Mutating a nanobody against a bacterial RidA family protein

The nanobody covers a patch of this bacterial RidA family protein made up of one face of a helix, a neighboring strand, the N-terminal region and a polar loop carrying a glutamate. All the structures and binding outcomes here come from computation, and none has been measured.

Target sequence: MKVLPYSPYILKGNILFISGQLGINENNEIVSDDATEQFKQALKNLNNILLSTGFSKEDIVKTTIFITDESYFSQINEEFSKFFDNHKPTRTTIIVKALPKSAKVEIEAIAIK

Starting nanobody: EVQLVESGGGLVQAGGSLRLSCAASGSRSIVYARRWYRQAPGKQRELVASIFNDGRIRYVDSVKGRFTISRDNAENTLYLQMNSLKPEDTAVYYCWDIRLGNVFKEYWGQGTQVTVSS

The two are predicted to dock like this:
């Protein structure tokens, strides 16, 4: 496994900075060609970082979502809403030319306790 | 392959003590957090105690002052010392940890039964 020049997260005091999460599995493979399935997996990977640090979804105050096609927007909204339930973090959504590993979606977050 | 194996459960009278152990094997991945969960019959699995890689420790209110979570990194073992046990502590107790490979992945033990008689 190659050592990466960045951390999956940094916890500084009560502020948790979470690196962008792709829809990859434990074998570092994009789980599906479908953007919605990629986003579900990215949210799962994000949640596991929350679990590893003792934070919860309700602690997330900022999200940034990168998508490669605006046609994904409505399905992204649906899954985002399901994941956060009654919590509504701030969000920026950006349409980008490309993402690493030819992913269709990526999400980063900041959480505060 | 990561394996978590709990031990130390059993039958004990109210007011008694038990010490649970969880031995981990199968990987050199860094463990970021370790937890004990429990599940009483007909109830949802609930968090009991957490210990994080940075040394933070958390307990659910119902066990504070009675239970102590600890770890032995050299033995790759997690412990739960349970004192002043009550019938409501009766449950299957599960060991859990979370590790970073290509992604963070959680791992579960198979559980050990703790029964506290009144």
């Amino acid at each position: 496994m190659k050592v990466l020049p960045y951390s999956p997260y940094i916890l500084k005091g009560n502020i948790l900075f979470i690196s962008g999460q792709l829809g990859i599995n434990e074998n570092n493979e994009i789980v599906s060609d479908d953007a919605t399935e990629q986003f579900k997996q990215a949210l799962k990977n994000l949640n596991n970082i929350l679990l590893s640090t003792g934070f919860s979804k309700e602690d997330i105050v900022k999200t940034t979502i990168f998508i490669t096609d605006e046609s994904y927007f409505s399905q992204i909204n649906e899954e985002f809403s399901k994941f956060f339930d009654n919590h509504k973090p701030t969000r920026t959504t950006i349409i980008v030319k490309a993402l690493p590993k030819s992913a269709k979606v990526e999400i980063e977050a900041i959480a505060i306790k | 392959e990561v394996q978590l194996v709990e031990s130390g459960g059993g039958l004990v009278q109210a007011g008694g003590s038990l010490r649970l152990s969880c031995a981990a094997s199968g990987s050199r991945s860094i463990v970021y957090a370790r937890r004990w969960y429990r599940q009483a019959p007909g109830k949802q699995r609930e968090l009991v105690a957490s210990i994080f890689n940075d040394g933070r420790i958390r307990y659910v209110d119902s066990v504070k002052g009675r239970f102590t979570i600890s770890r032995d990194n050299a033995e790759n073992t997690l412990y739960l010392q349970m004192n002043s046990l009550k019938p409501e502590d009766t449950a299957v107790y599960y060991c859990w940890d979370i590790r970073l490979g290509n992604v963070f992945k959680e791992y579960w033990g198979q559980g050990t039964q703790v029964t506290v008689s009144s």

Numbering runs sequentially along each chain, with no antibody scheme. The binder's CDR1 and CDR2 sit around the end of the helix, at target L51 to G54, while CDR3 reaches from target P8 and Y9 across the helix to the loop around E26. Each mutant is built on the best design so far, which I call the template, and is compared with it.

The first mutant combines D54->Q in CDR2 with G101->N and V103->Y in CDR3. D54 and G101 only graze target L11 and M1, respectively, while V103 nestles against target I24, N25, E26 and N45. It scores far below the template. No reliable binding pose emerges, possibly because tyrosine is too large for the valine's site.

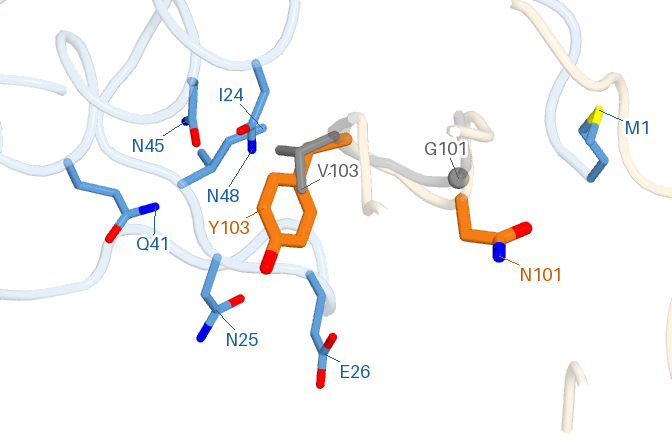
V103->Y and G101->N near target M1, I24, E26 and N45, with old side chains gray, new ones orange and target residues blue. Dashes in these pictures mark polar contacts in a single prediction; the text goes by what most predictions agree on, which may be fewer bonds.

Next come Y32->N in CDR1 and I98->L, G101->K and E106->R in CDR3. Y32 rests on target Y9 and I98 on target N48 and S52, while G101 brushes target M1 and E106 brushes target N48 and L51. Computed binding goes down sharply. The model cannot place this binder with confidence, so lost aromatic packing at 32 is only a guess at the cause.

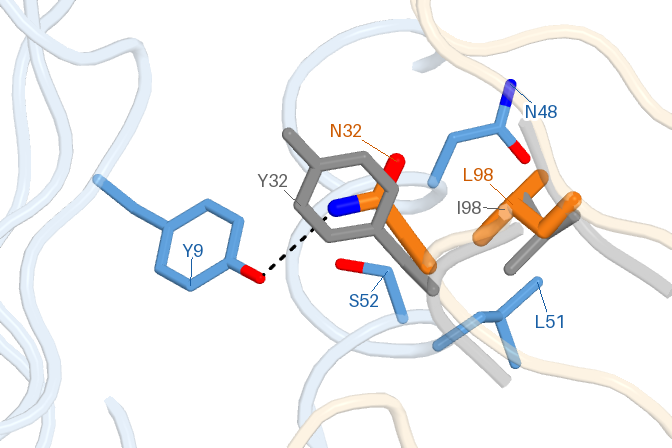
I98->L and Y32->N with target Y9, N48, L51 and S52.

Another mutant has R35->K in CDR1 with D54->N and R56->H in CDR2. R35 and R56 hydrogen bond to the backbone of target L51 and T53, respectively, and D54 lies at the edge of target L11. It is predicted to bind more weakly. Both hydrogen bonds disappear, and only K35 keeps a faint contact. Helix ends expose backbone carbonyls, which arginine's long side chain is probably well suited to reach.

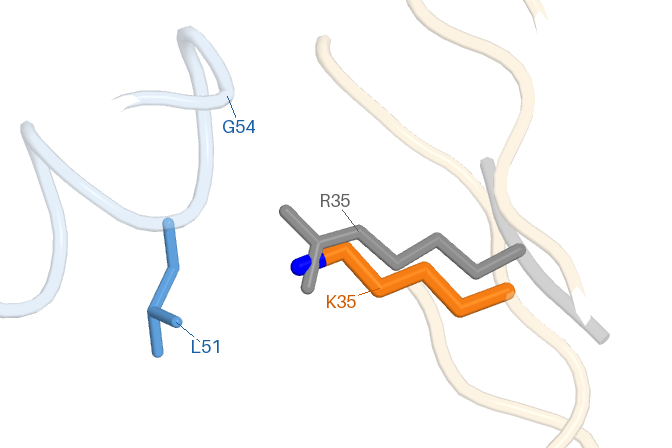
R35->K beside target L51 and G54.

N102->L, V103->I and K105->R all face the target's polar loop. N102 hydrogen bonds to the backbone of target E26, V103 lies between that loop and target N45, and K105 forms a salt bridge with target E26. The result is a much poorer predicted binder. R105 keeps the salt bridge, but L102 meets the loop without a hydrogen bond and I103 loses target N45. Either loss could contribute.

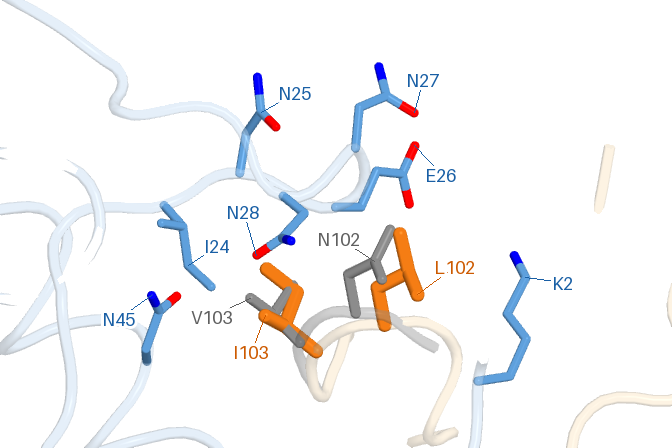
V103->I and N102->L with target I24 to N28 and N45.

I98->N, G101->L, V103->W and F104->Q also fall in CDR3. I98 lies on the target helix, G101 near its N-terminus and V103 against its loop. F104 sits among target P8, Y9, N48, I49 and S52, with its backbone hydrogen bonded to that N48. The set is computed to be strongly unfavorable and yields no dependable pose. Polar amides at 98 and 104 plausibly strip away the hydrophobic center of the interface.

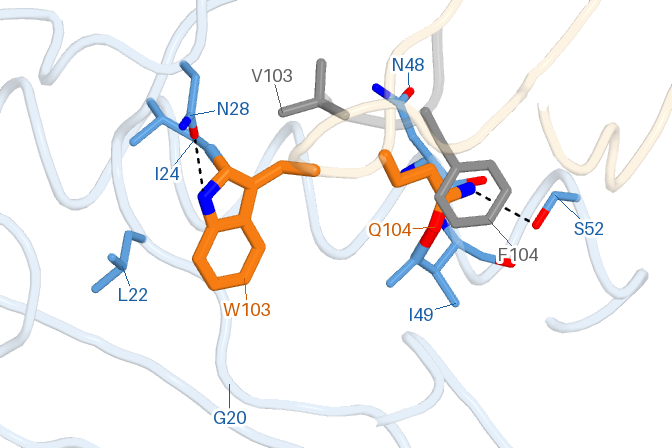
F104->Q and V103->W with target I24, N28, N48, I49 and S52.

G101->P and N102->T replace a glycine that skims target M1 and the asparagine that contacts target E26 and N28. This mutant scores well below the template, and its placement is uncertain. Proline and branched threonine both restrict the backbone, so CDR3 may struggle to make its turn.

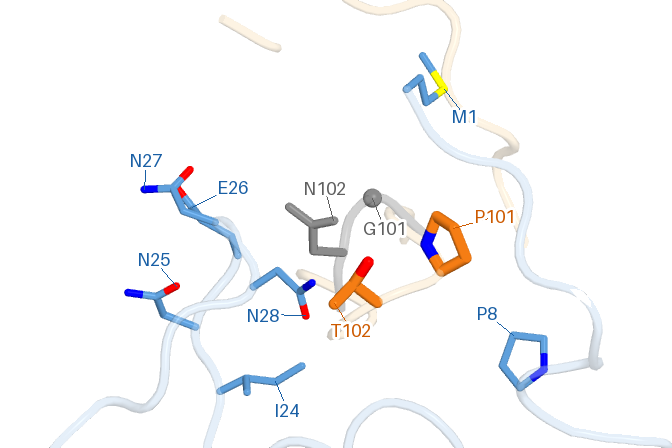
N102->T and G101->P near target M1, P8 and I24 to N28.

I98->L and F104->L change two residues that share target N48 and S52, with F104 also reaching target P8, Y9 and I49. Computed binding drops steeply, with no trustworthy pose. Both positions remain hydrophobic, which suggests that shape matters at one or both.

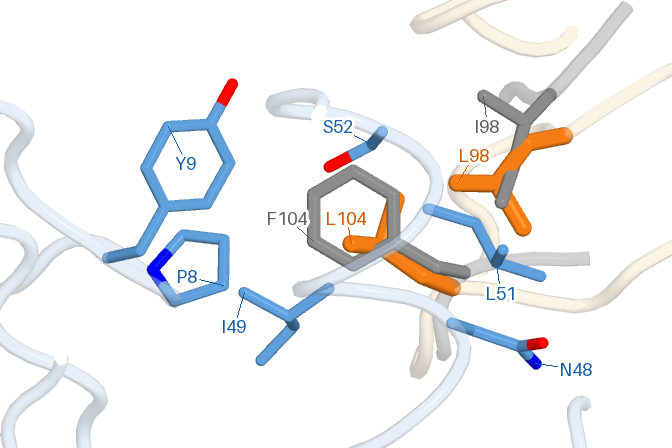
F104->L and I98->L with target P8, Y9, N48, I49 and S52.

Y32->Q, F52->Y and G101->P put a mutation in each CDR. Y32 touches target Y9, F52 covers target S52, T53 and G54, and G101 just reaches target M1. The mutant is predicted to bind far more weakly. Q32 hydrogen bonds to target Y9 and touches target S52, Y52 keeps the phenylalanine's contacts, and P101 has no lasting partner. I suspect the proline or the lost ring at 32.

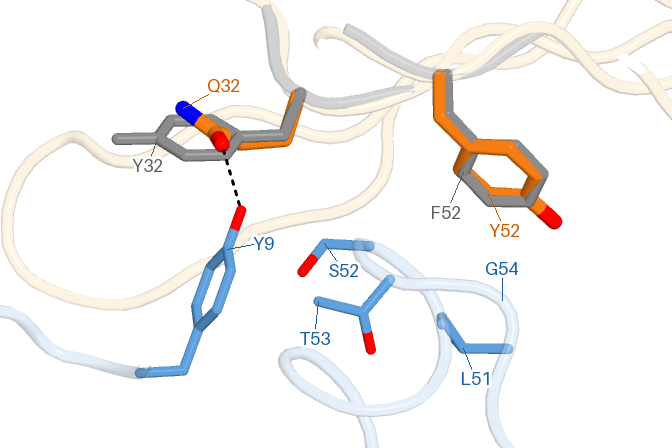
F52->Y and Y32->Q with target Y9 and L51 to G54.

The next set is R35->L, N102->R, V103->E and F104->D. R35 and N102 bond to the backbone of target L51 and E26, V103 lies against the target loop, and F104 spans its helix and strand. It scores far lower, and the model finds no convincing complex. Burying carboxylates at 103 and 104 is likely to be costly, especially near target E26.

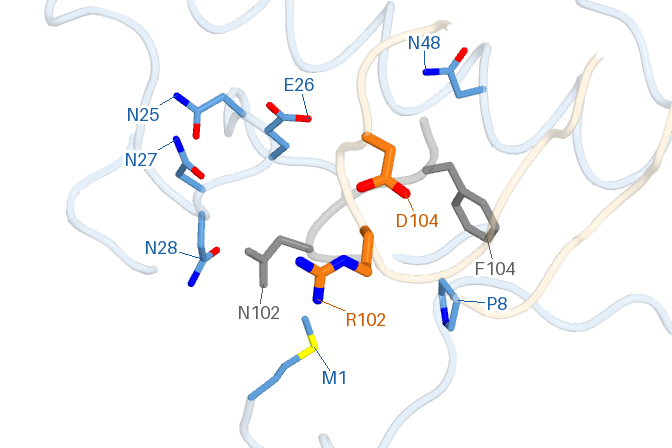
F104->D and N102->R, laid onto the template's pose, with target P8, E26, N28 and N48.

F52->Y is then paired with L100->K in CDR3. F52 lies over target S52 to G54, and L100 leans on target P8. Computed binding goes up, and both mutations enter the template. The new side chains touch the same residues as the old, so the contacts do not explain the gain. Perhaps each keeps its packing while offering a polar tip to water.

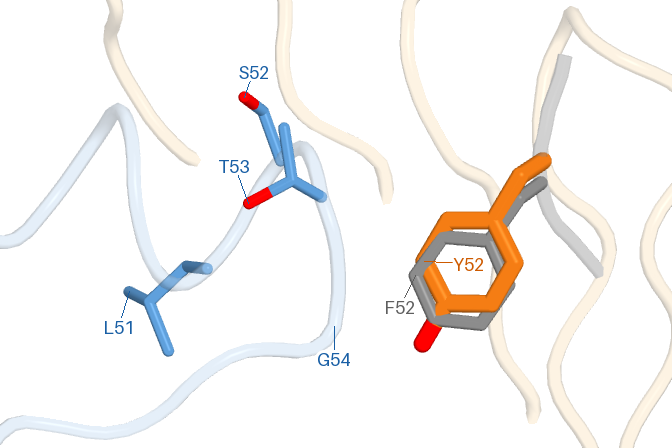
F52->Y over target L51, S52, T53 and G54.

The following mutant combines the reversion Y52->F with N53->I and R58->N in CDR2, plus N102->Y. Y52 covers the end of the target helix, N53 has no stable partner, R58 is close to target K113, and N102 bonds to the backbone of target E26. It scores above the template and replaces it, carrying all four mutations forward. F52 keeps the same contacts and I53 grazes target Y9. Y102 gives up the hydrogen bond but spreads over target M1, E26, N27 and N28, while N58 removes a positive charge from beside the target lysine. Broader packing and less repulsion may both help.

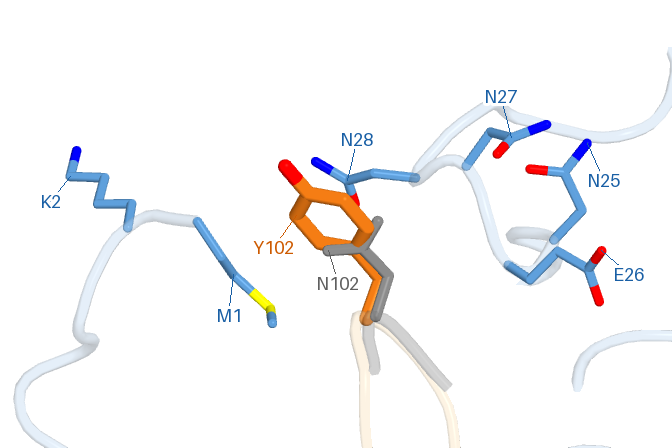
N102->Y with target M1, K2 and N25 to N28.

A33->I in CDR1 comes with D54->F and V103->F. A33 sits against target S52, D54 hardly reaches target L11, and V103 fits between the target loop and N45. The combination is computed to be highly unfavorable. There is no reliable pose to inspect, but crowding at 33 or 103 would be a reasonable explanation.

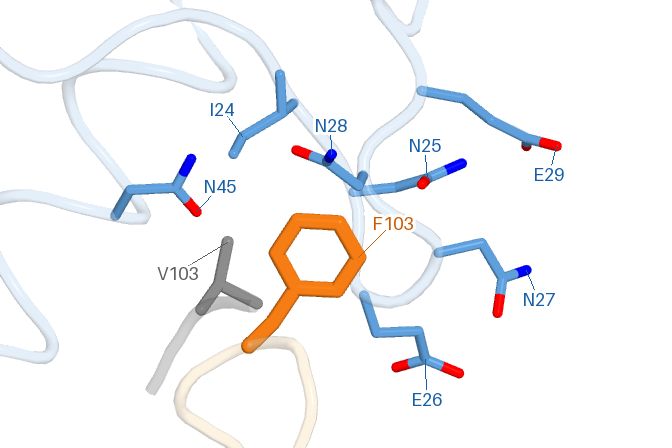
V103->F, laid onto the template's pose, with target I24 to E29 and N45.

Now take S29->L in CDR1 with F52->Y and E106->Q. S29 makes no regular contact, F52 covers target S52 to G54, and E106 lightly touches target N48 and L51. This is a better predicted binder, and all three mutations join the template. L29 stays off the target and Y52 has the same partners, while Q106 hydrogen bonds to target N48 and rests against target L51. A neutral amide may suit this uncharged helix face better than a carboxylate, although its effect is not isolated.

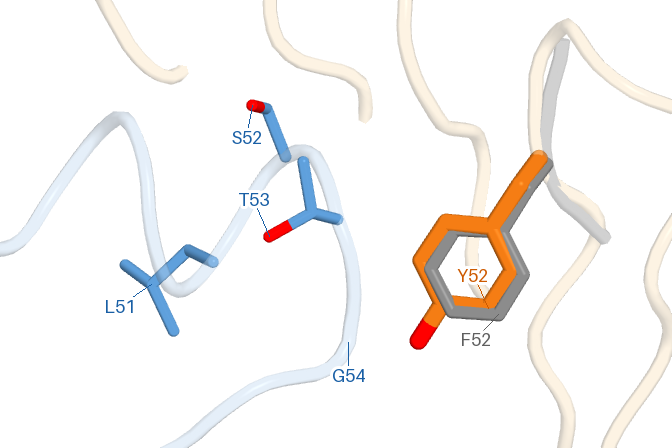
F52->Y beside target L51 to G54.

R35->Y, K100->G and Y102->V alter the residues that meet, in turn, the backbone of target L51, target P8, and target M1 and E26 to N28. Computed binding goes down a long way. Y35 retains the hydrogen bond, but G100 leaves target P8 and V102 reaches only target E26 and N28. Binder I98 also shifts from target N48 to L51, and binder K105 packs less against target E26. The smaller side chains seem to unsettle CDR3.

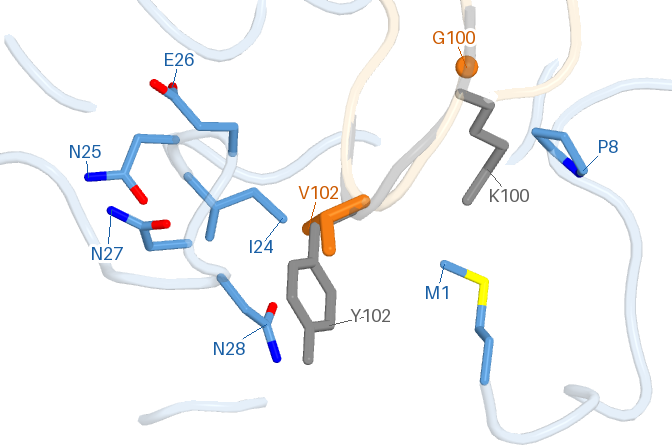
Y102->V and K100->G with target M1, P8 and I24 to N28.

A33->P and Y102->F replace the alanine on target S52 and the tyrosine on target M1 and the polar loop. The pair scores far below the template. F102 keeps the tyrosine's partners, whereas P33 loses its contact and binder Y32 comes off target Y9. That points toward proline distorting CDR1, though the missing hydroxyl at 102 may matter too.

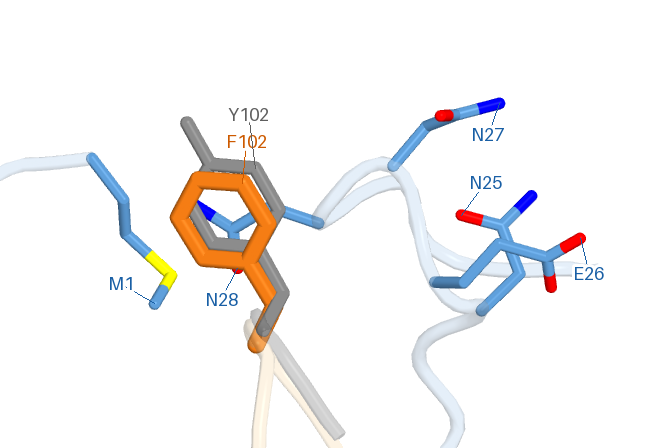
Y102->F with target M1 and N25 to N28.

Y102->F also appears with F104->Y. Y102 covers target M1 and E26 to N28, and F104 is lodged between target P8, Y9 and the helix. This mutant is predicted to bind more weakly. Both rings keep their contacts, leaving no visible cause. A hydroxyl might be useful by the polar loop or awkward in the more enclosed site at 104.

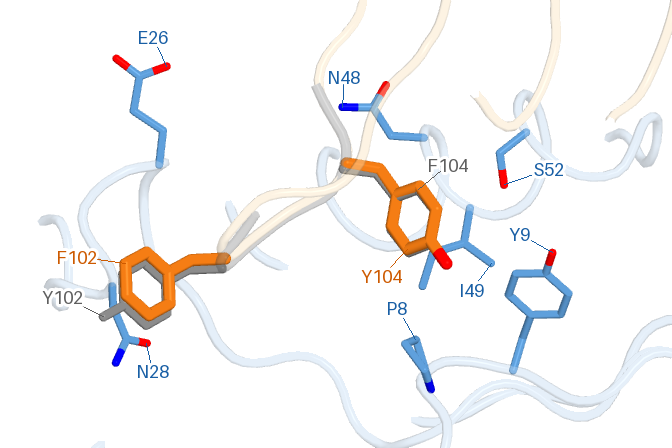
F104->Y and Y102->F with target P8, Y9, E26, N28, N48 and I49.

Y32->W and K105->Y change the ring on target Y9 and the lysine paired with target E26. Computed binding goes down. W32 still meets target Y9 and Y105 still lies against target E26, but the salt bridge is gone, which is the likeliest cost.

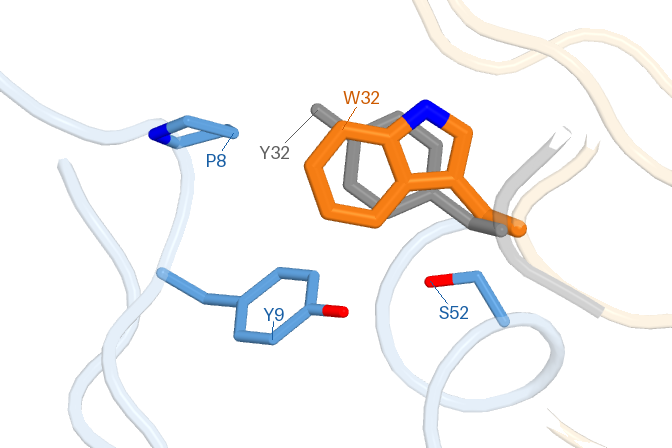
Y32->W with target P8, Y9 and S52.

Y102->R with F104->Y again changes the ring on target M1 and the loop, and the ring between the target's strand and helix. It is a much poorer predicted binder. Y104 holds its contacts, but R102 loses target M1 and binder V103 loses target N45. This mutant differs from the Y102->F, F104->Y mutant only at 102 and falls further, so a ring appears to suit that position better than arginine, despite the nearby target E26.

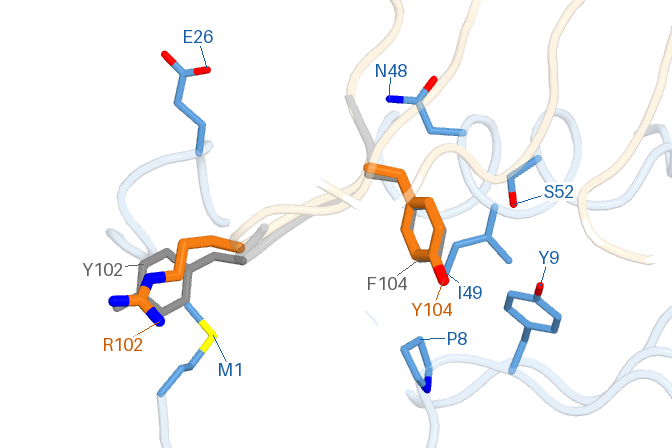
F104->Y and Y102->R with target M1, P8, Y9, E26 and N48.

The best design overall carries S29->L, F52->Y, N53->I, R58->N, L100->K, N102->Y and E106->Q. It scores far above the starting nanobody, and its interface is modelled with confidence.

Final nanobody: EVQLVESGGGLVQAGGSLRLSCAASGSRLIVYARRWYRQAPGKQRELVASIYIDGRINYVDSVKGRFTISRDNAENTLYLQMNSLKPEDTAVYYCWDIRKGYVFKQYWGQGTQVTVSS

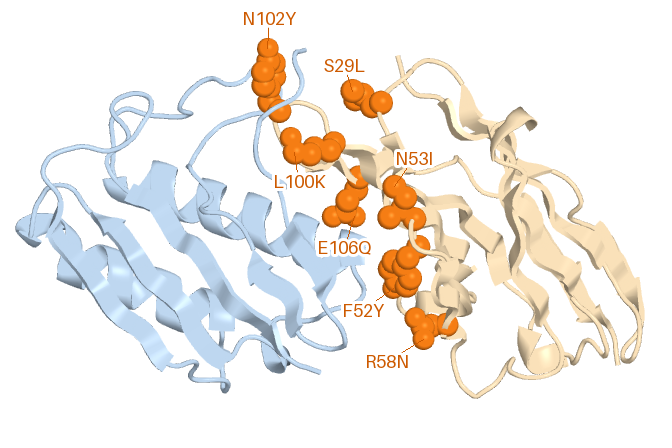
The whole final complex, with the target pale blue, the binder pale orange and the side chains that differ from the start as orange spheres.

For this target, the predictions favor an interface centered on a closely fitted CDR3, though mutations made in groups leave most single-position preferences as inferences. That means phenylalanine at 104 between the target's strand and helix, isoleucine at 98 on the helix, and a small valine at 103. Around that core, they favor tyrosine at 102 across target M1 and the polar loop, a positive charge at 105 for target E26, lysine at 100 on target P8, and a neutral amide at 106 for target N48.

In the other CDRs, they favor arginines at 35 and 56 for the backbone at the end of the target helix, an aromatic ring at 52, tyrosine at 32 on target Y9, alanine at 33, and an uncharged residue at 58 near target K113. They argue against proline at 33 or 101, larger or charged residues at 103, and even conservative replacements for the binder's F104.